Side-chain edits in a nanobody against a redoxin family protein

A tryptophan on a surface loop was the landmark of this site on the target, a redoxin family protein from Aerococcaceae. Beside it, a helix presented proline, isoleucine and leucine side chains, while neighbouring loops offered backbone groups for hydrogen bonding. Nothing was measured at the bench: all structures and effects on binding were computed.

Target sequence: MTSEKMNQGELAPDFNLPDIDGNMYKLSDQKGKKVYIKYWASWCPICLAGLSEIDELSKTSEDYEIVTVVSPGHNGEKNKEDFIKWFKSLNYKNMKVLVDESGKFIEDYGIRSTPTNVIVGSDGVLVKVAPGQLNKETLDQIYKEVQ

Starting nanobody: EVQLVESGGGLVQPGGSLRLSCAASGRPLSELVTAWYRQAPGKGRELVAGIITPTHTYYADSVKGRFTISRDNAKNTLYLQMNSLRPEDTAVYYCVAIEYRTVGGVYYIAFDSHYWGQGTLVTVSS

The two are predicted to dock like this:
């Protein structure tokens, strides 16, 4: 039995997804870091209203790593080529956008809405999957209590 | 429930203008996120313009300065004024009303909370 605190829950389903530039991001490689994952869609007005905030937070966050996930070709999202062209035209510099072309992320995390927040502890435990647009203050408060 | 009926689509030459209308019944559009989407052949749907909150209106970069979304609450009608039309604007345009939901004071859109009109075809060609 370890003396370290652990988050409650099961290990987050692993994934290995390319970003919009083709660089791979594997969740299991991030153990030791708290990870915030935001699932979103280009057709989602609430998501689009929050893009500049998540981009700025991606630049400035020190306590948790931030990535976002989209699923081209699923639930009405653009195909991959069109999504990447569209997103690059917005000129966000800091946010990482992972491309779930197979739709496996939707299935593994039970995504039913946008935006959806996936909270992963430094031990790789899936702490929470919750819908809603979160701001920096709320995210910081959540990650104070997540191990 | 919300029922939405679009009108105003048609064939227009490049550089021309059209005004799309969307008459709503069932609920006041002022209580919903309201938007115009479009879908070109072989592409996914694209949010073109939306009234997100009373103080926040979204426009896709491809239409900024050319398209104007507006809503007449007394008539319960959403409009899209489309000026300086280009062949790339050819698509079926959909009026959409969206029930956002809250949990813990935050907003989200479930995949099944959209009310869609039937669509109106806009064709821009010479």
């Amino acid at each position: 039995m370890t003396s370290e605190k652990m988050n409650q829950g099961e290990l987050a389903p692993d994934f290995n997804l390319p970003d919009i530039d083709g660089n791979m991001y594997k969740l299991s490689d991030q153990k030791g870091k708290k990870v915030y994952i935001k699932y979103w869609a280009s057709w989602c007005p609430i998501c689009l209203a929050g893009l500049s905030e998540i981009d700025e937070l991606s630049k400035t966050s020190e306590d948790y790593e931030i990535v976002t996930v989209v699923s081209p070709g699923h639930n009405g999202e653009k195909n991959k080529e069109d999504f990447i062209k569209w997103f690059k035209s917005l000129n966000y510099k800091n946010m990482k956008v992972l491309v779930d072309e197979s739709g496996k992320f939707i299935e593994d995390y039970g995504i039913r809405s946008t935006p959806t927040n996936v909270i992963v502890g430094s031990d790789g435990v899936l702490v929470k999957v919750a819908p809603g647009q979160l701001n920096k203050e709320t995210l910081d408060q959540i990650y104070k209590e997540v191990q | 429930e919300v029922q939405l009926v679009e009108s105003g689509g048609g064939l227009v030459q490049p550089g021309g203008s059209l005004r799309l209308s969307c008459a709503a019944s069932g609920r006041p559009l002022s209580e919903l996120v309201t938007a115009w989407y479009r879908q070109a052949p072989g592409k996914g749907r694209e949010l073109v313009a939306g009234i997100i909150t009373p103080t926040h209106t979204y426009y896709a970069d491809s239409v900024k300065g050319r398209f104007t979304i507006s809503r007449d609450n007394a008539k319960n009608t959403l409009y899209l004024q489309m000026n300086s039309l280009r062949p790339e604007d050819t698509a079926v345009y959909y009026c959409v009303a969206i029930e956002y939901r809250t949990v813990g004071g935050v907003y989200y859109i479930a995949f099944d909370s959209h009310y869609w009109g039937q669509g109106t075809l806009v064709t821009v060609s010479s």

Residues are numbered sequentially along each chain, without an antibody numbering scheme. At the start, the binder's framework residues Y37 and L47 met the target's W43 and the adjacent helix, respectively. CDR1 and CDR2 also touched that helix, and CDR3 made backbone hydrogen bonds with the target's R112, T114 and Q133. Each candidate was built on the best design so far, called the template, and compared with it.

The first candidate carried I109->L in CDR3 and was predicted to be neutral. Isoleucine had rested against the target's I46. Leucine kept that contact and the backbone hydrogen bond to target T114, and also reached W43 and C44. The wider reach of this similarly hydrophobic side chain brought no advantage, so isoleucine stayed.

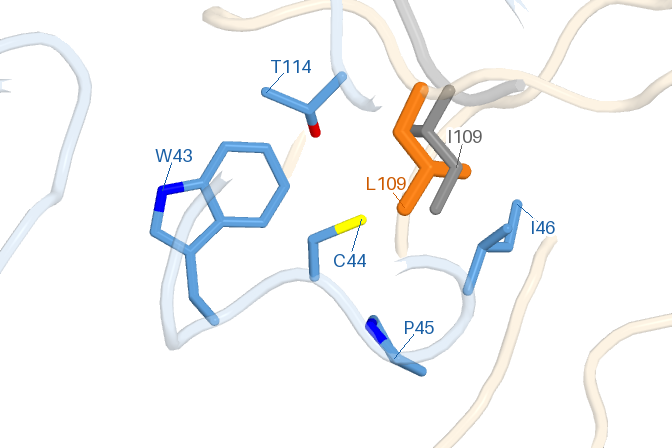
Binder edit I109->L near target W43, C44, I46 and T114, with the old side chain gray, the new one orange and target residues blue. Only one of the repeated predictions is pictured each time, with dashes for its possible hydrogen bonds; the text follows the consensus of the predictions, so the two can differ.

With F111->R in CDR3, the next candidate came out behind in the prediction. The phenylalanine had nestled among the target's Y39, W43, N75 and the loop from I111 to T114, with its backbone bonded to R112. The arginine version could not be placed reliably, but a flexible, charged side chain was plausibly a poor substitute for a ring in this partly aromatic pocket.

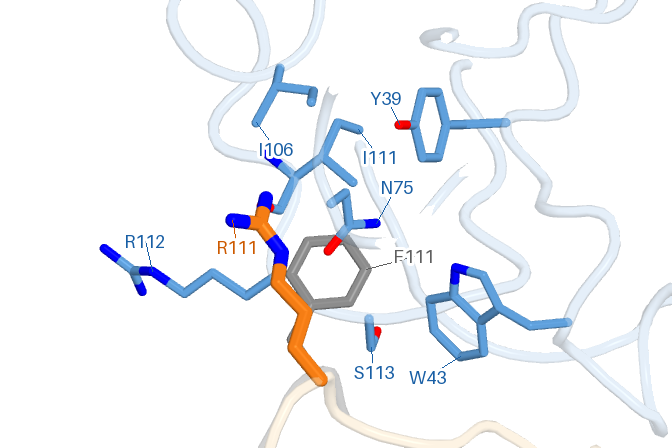
Binder edit F111->R among target Y39, W43, N75, I111 and R112.

Combining Y58->P in CDR2 with Y107->F, Y108->W and A110->S in CDR3 was predicted to be deleterious. In the template, Y58 lay against target L48, Y107 bonded through its backbone to target Q133, Y108 covered target S113 and P131, and A110 only grazed the surface. The new contacts were uncertain. Proline may have distorted the backbone, or tryptophan crowded its neighbours, but no single edit could be blamed.

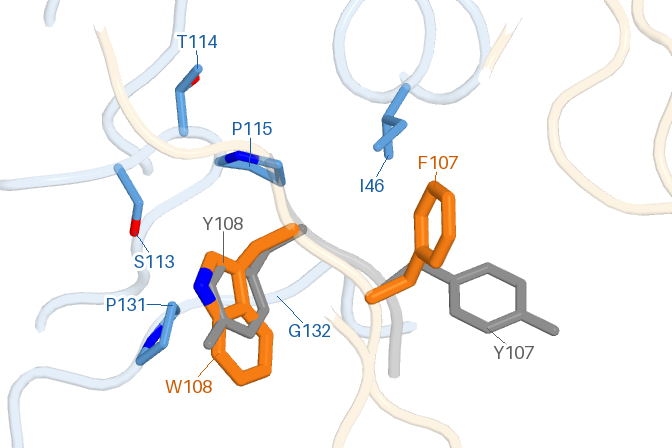
Binder edits Y108->W and Y107->F near target I46, S113 and P131.

Y108->T alone came out level in the prediction, leaving the template unchanged. Threonine still touched the target's S113 and P131, and added hydrogen bonds to S113 and the backbone of T114. Meanwhile, binder F111 lost contact with target S113. The new polar bonds may have roughly made up for the missing ring.

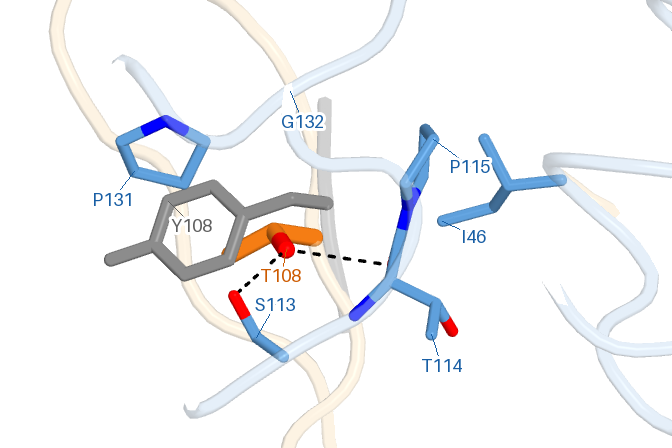
Binder edit Y108->T beside target S113, T114 and P131.

Farther along CDR3, H114->L was predicted to be beneficial. Both histidine and leucine leaned on the target's W43, so the gain may have come from offering the indole ring a less polar partner. Elsewhere, binder Y100 picked up target I46, while binder V33 slipped away from target P45. This candidate became the template.

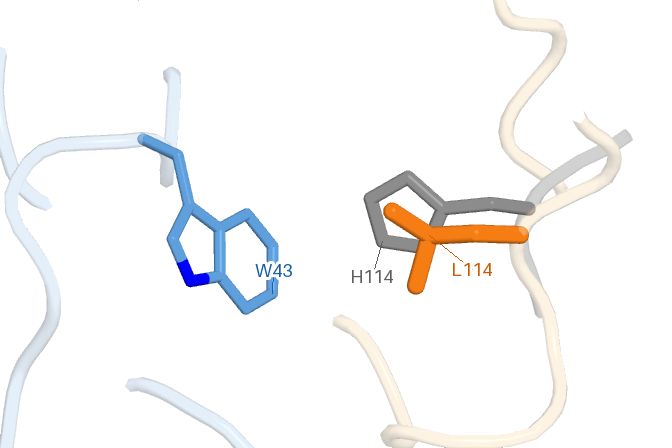
Binder edit H114->L next to target W43.

On that template, Y107->L came out behind in the prediction and was set aside. With either side chain, this CDR3 position held the target through a backbone hydrogen bond to Q133. The contacts did not explain the loss.

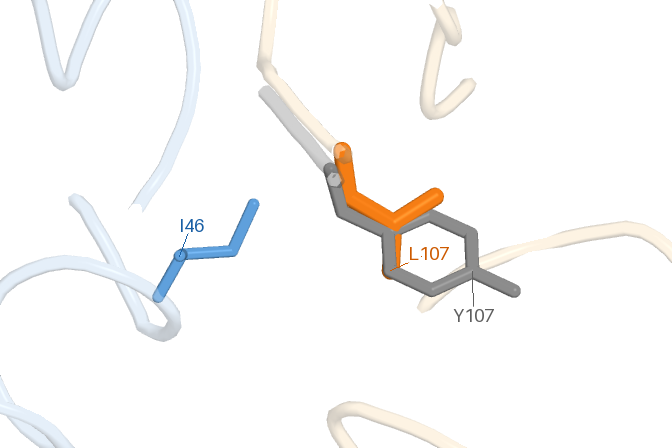
Binder edit Y107->L near target I46.

A candidate bearing I52->T, Y58->F, Y107->R and I109->E fell far behind in the prediction. The CDR2 residues I52 and Y58 had lain on the target's P45 and L48, while I109 in CDR3 had touched target W43 and I46. No dependable arrangement emerged for the edited binder. Placing glutamate against such nonpolar neighbours was a likely cost, because a buried charge gives up favorable contact with water, although the other edits may have contributed.

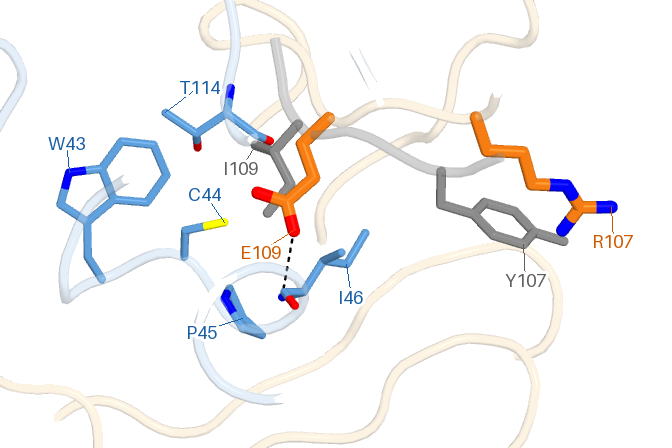
Binder edits I109->E and Y107->R near target W43, I46 and T114.

The CDR3 edit V106->G was predicted to be neutral and was not kept. Valine had contacted the target's G132 and L134, whereas glycine only brushed G132 and Q133. Binder Y108 gained a contact with target G132, and binder Y100 lost its contact with target I46. The valine side chain therefore seemed dispensable.

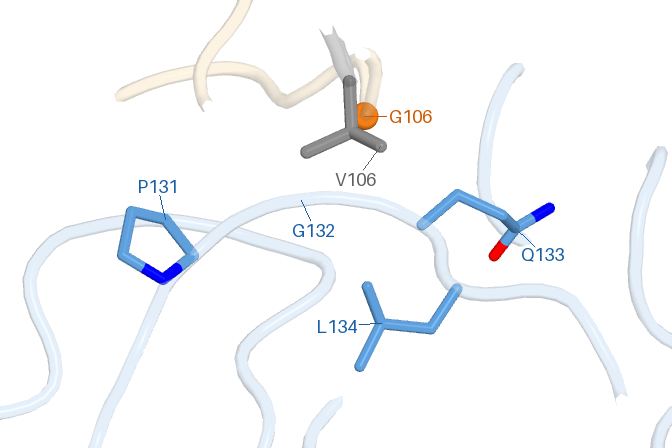
Binder edit V106->G beside target G132, Q133 and L134.

Y108->Q was predicted to be strongly deleterious. Glutamine stayed against target P131 and hydrogen-bonded to target S113, but no longer packed against that serine as tyrosine had. Other contacts shifted too: the binder's V103 left target P131 and its Y100 left target I46, while its V33, I52 and Y107 gained contacts on the helix. A long polar side chain may have reseated CDR3 unfavorably, at a cost the hydrogen bond did not cover.

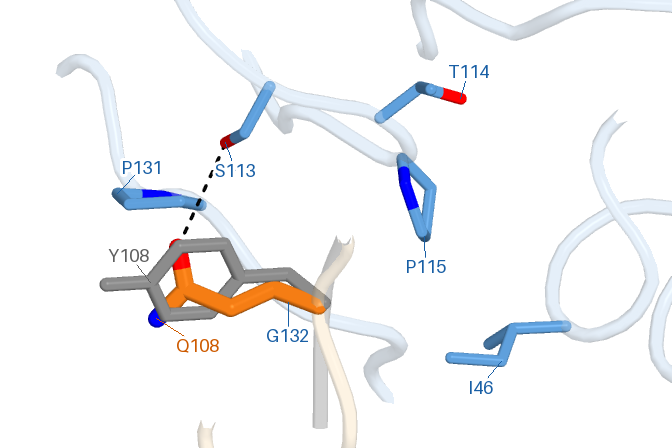
Binder edit Y108->Q beside target S113, T114 and P131.

At the same position, Y108->L came out behind in the prediction. Leucine preserved tyrosine's contacts with target S113 and P131, yet binder Y100 and V103 again lost their partners as V33 regained target P45. One reading of the single edits here was that the site accepted a broad ring or a compact hydrogen-bonding side chain, and leucine and glutamine were neither.

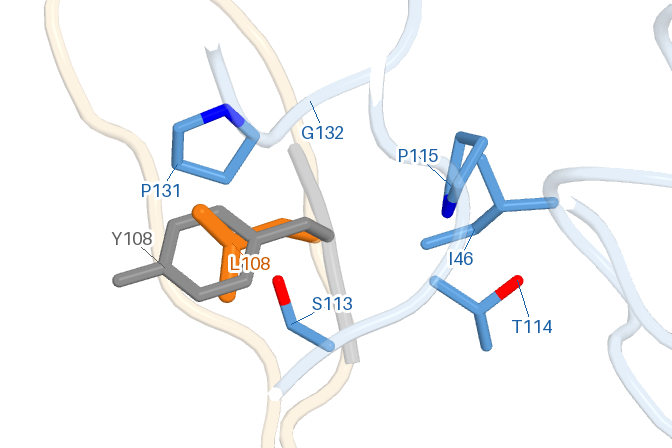
Binder edit Y108->L beside target S113, P115 and P131.

In CDR2, I52->W made no appreciable difference to the prediction. Tryptophan rested on the target's P45 just as isoleucine had, and its larger ring found no further partner. The template kept isoleucine.

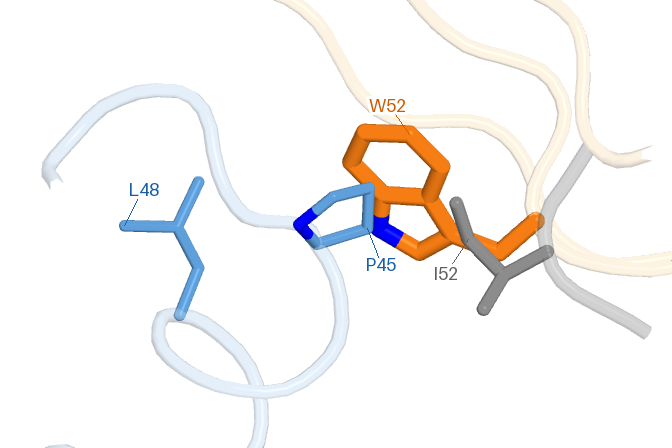
Binder edit I52->W near target P45 and L48.

Together, L32->F in CDR1 and Y100->F, V103->E and L114->F in CDR3 were predicted to be deleterious. Position 32 had no lasting contact in either form. The binder's F100 only skimmed target I46, which its Y107 now touched, and E103 gave up valine's contact with target P131. F114 remained against target W43. Weaker nonpolar contact at positions 100 and 103 could have accounted for the result, but the effects could not be separated.

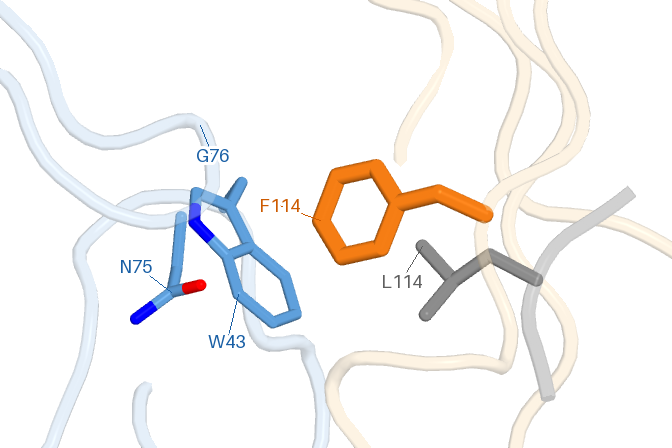
Binder edit L114->F near target W43, N75 and G76.

The CDR1 edit V33->I came out far ahead in the prediction. Valine had made no consistent contact in this template, whereas isoleucine reached both P45 and I46 on the target's helix, and binder Y100 let go of I46. One extra carbon apparently filled a gap over a hydrophobic patch while preserving valine's branched shape. The new template carried I33 along with L114.

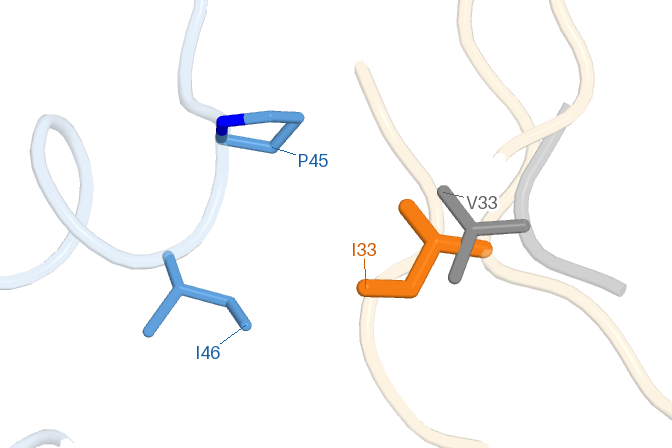
Binder edit V33->I beside target P45 and I46.

I109->V put the next candidate behind in the prediction. Valine retained the contact with target W43 and the backbone bond to T114, but fell short of I46. The backbone bond between binder F111 and target R112 also disappeared. Since leucine had been tolerated here, the position seemed to need enough nonpolar length to reach the helix.

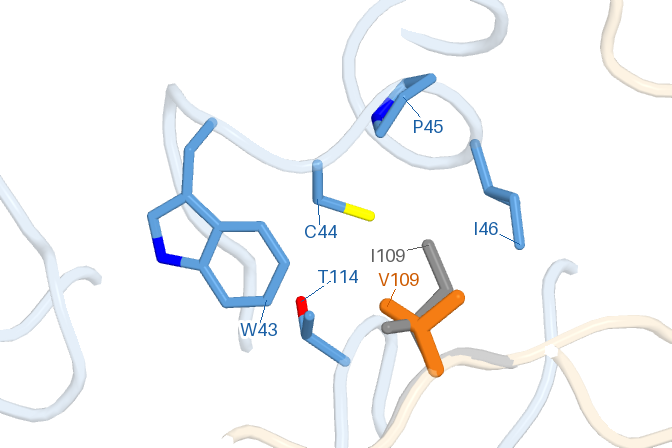
Binder edit I109->V near target W43, I46 and T114.

Tried on the current template, F111->R was predicted to be strongly deleterious. Arginine touched only the target's N75, abandoning Y39, W43 and the I111 to T114 loop, including the backbone bond to R112. This supported the inference that the phenyl ring both filled the pocket and held the CDR3 backbone in place.

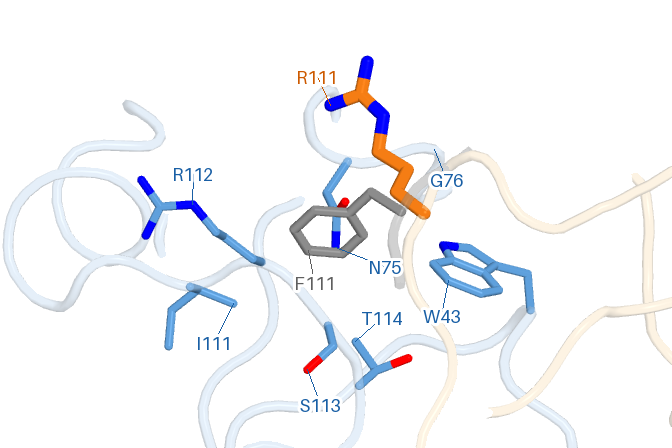
Binder edit F111->R among target W43, N75, R112 and T114.

The CDR3 edits V106->L, Y107->S, Y108->M and F111->Q jointly came out far behind in the prediction. L106 lay against target G132 and L134, S107 kept the backbone bond to target Q133, and M108 touched target S113, P131 and G132. Q111, however, retained only target W43 from the phenylalanine's surroundings. Vacating that pocket was the likeliest cause, though this candidate did not isolate it.

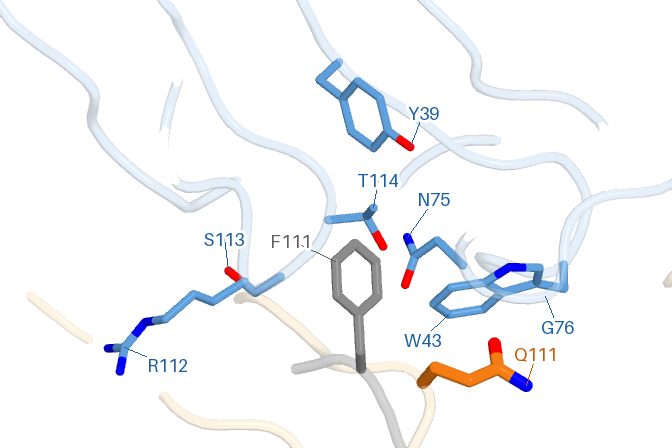
Binder edit F111->Q among target Y39, W43, N75 and R112.

Y107->L was then made on the template containing I33, and was predicted to be beneficial. Leucine settled against target I46, as did binder I52, although the backbone bond to target Q133 was no longer seen. The same edit had come out behind when position 33 was valine, and leucine had then made no such contact. I33 may have organized a hydrophobic cluster that leucine could join, a reminder that an edit's value can depend on its neighbours. L107 entered the template.

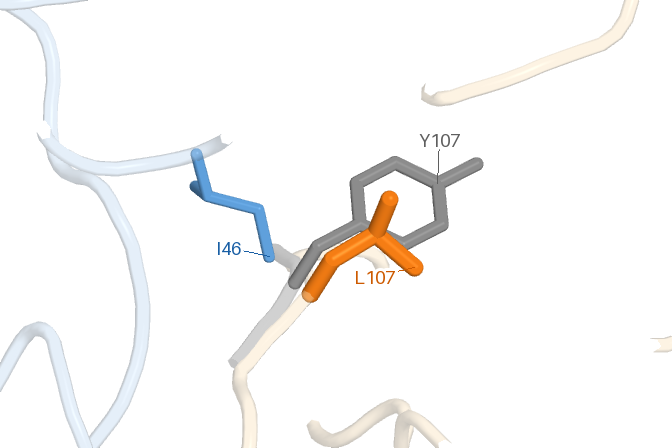
Binder edit Y107->L near target I46.

A candidate with H56->L and T57->Y in CDR2 and V106->G and Y108->T in CDR3 came out ahead in the prediction and became the template. H56 had grazed target A49, and neither new CDR2 residue held a steady contact. G106 only brushed target G132 and Q133. T108 kept tyrosine's contacts with target S113 and P131 and added hydrogen bonds to S113 and the backbone of T114 and P115, while binder F111 lost touch with S113. Those bonds may have helped, but both CDR3 edits had been neutral alone on earlier templates, so the credit belonged to the set.

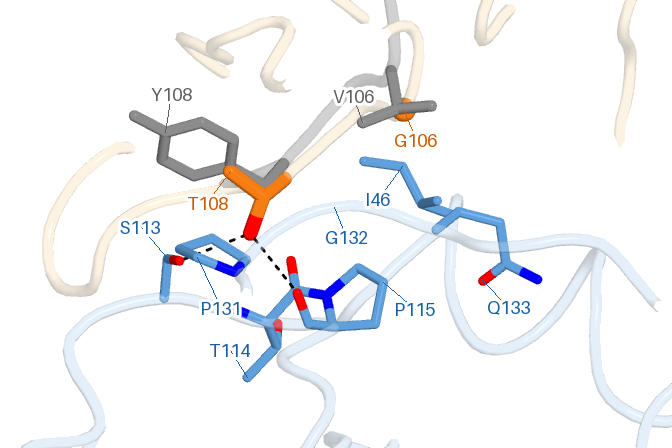
Binder edits Y108->T and V106->G near target S113, T114, P115, P131 and G132.

This candidate was the best overall and came out far ahead of the start in the prediction, with a confidently modelled interface. It carried V33->I, H56->L, T57->Y, V106->G, Y107->L, Y108->T and H114->L. In its complex, L107 showed the backbone bond to target Q133 again, and the backbone of framework R45 bonded to target K78.

Final nanobody: EVQLVESGGGLVQPGGSLRLSCAASGRPLSELITAWYRQAPGKGRELVAGIITPTLYYYADSVKGRFTISRDNAKNTLYLQMNSLRPEDTAVYYCVAIEYRTVGGGLTIAFDSLYWGQGTLVTVSS

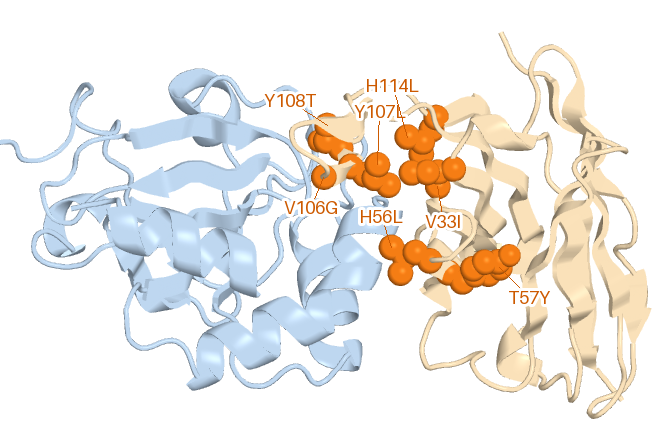
The whole final complex, with the target pale blue, the binder pale orange and side chains that differ from the start as orange spheres.

Against this target, the predictions favored a hydrophobic cover over its W43, P45 and I46. On the binder, that meant isoleucine at 33, leucine at 114, isoleucine or leucine at 109, and leucine at 107 once I33 was present. Binder Y37, L47, Y58 and I98 completed the surface over the tryptophan and helix, though none was edited alone. The predictions also favored keeping phenylalanine at 111, in the pocket beside target Y39 and W43, and keeping the CDR3 backbone paired with target R112 and T114.

Binder position 108 suited tyrosine or a hydrogen-bonding threonine, 52 accepted isoleucine or tryptophan, and 106 needed no side chain. The predictions argued against arginine at 111, a shortened side chain at 109, and glutamine or leucine at 108. With less certainty, since they appeared only alongside other edits, they also disfavored glutamate at 109 and glutamine at 111.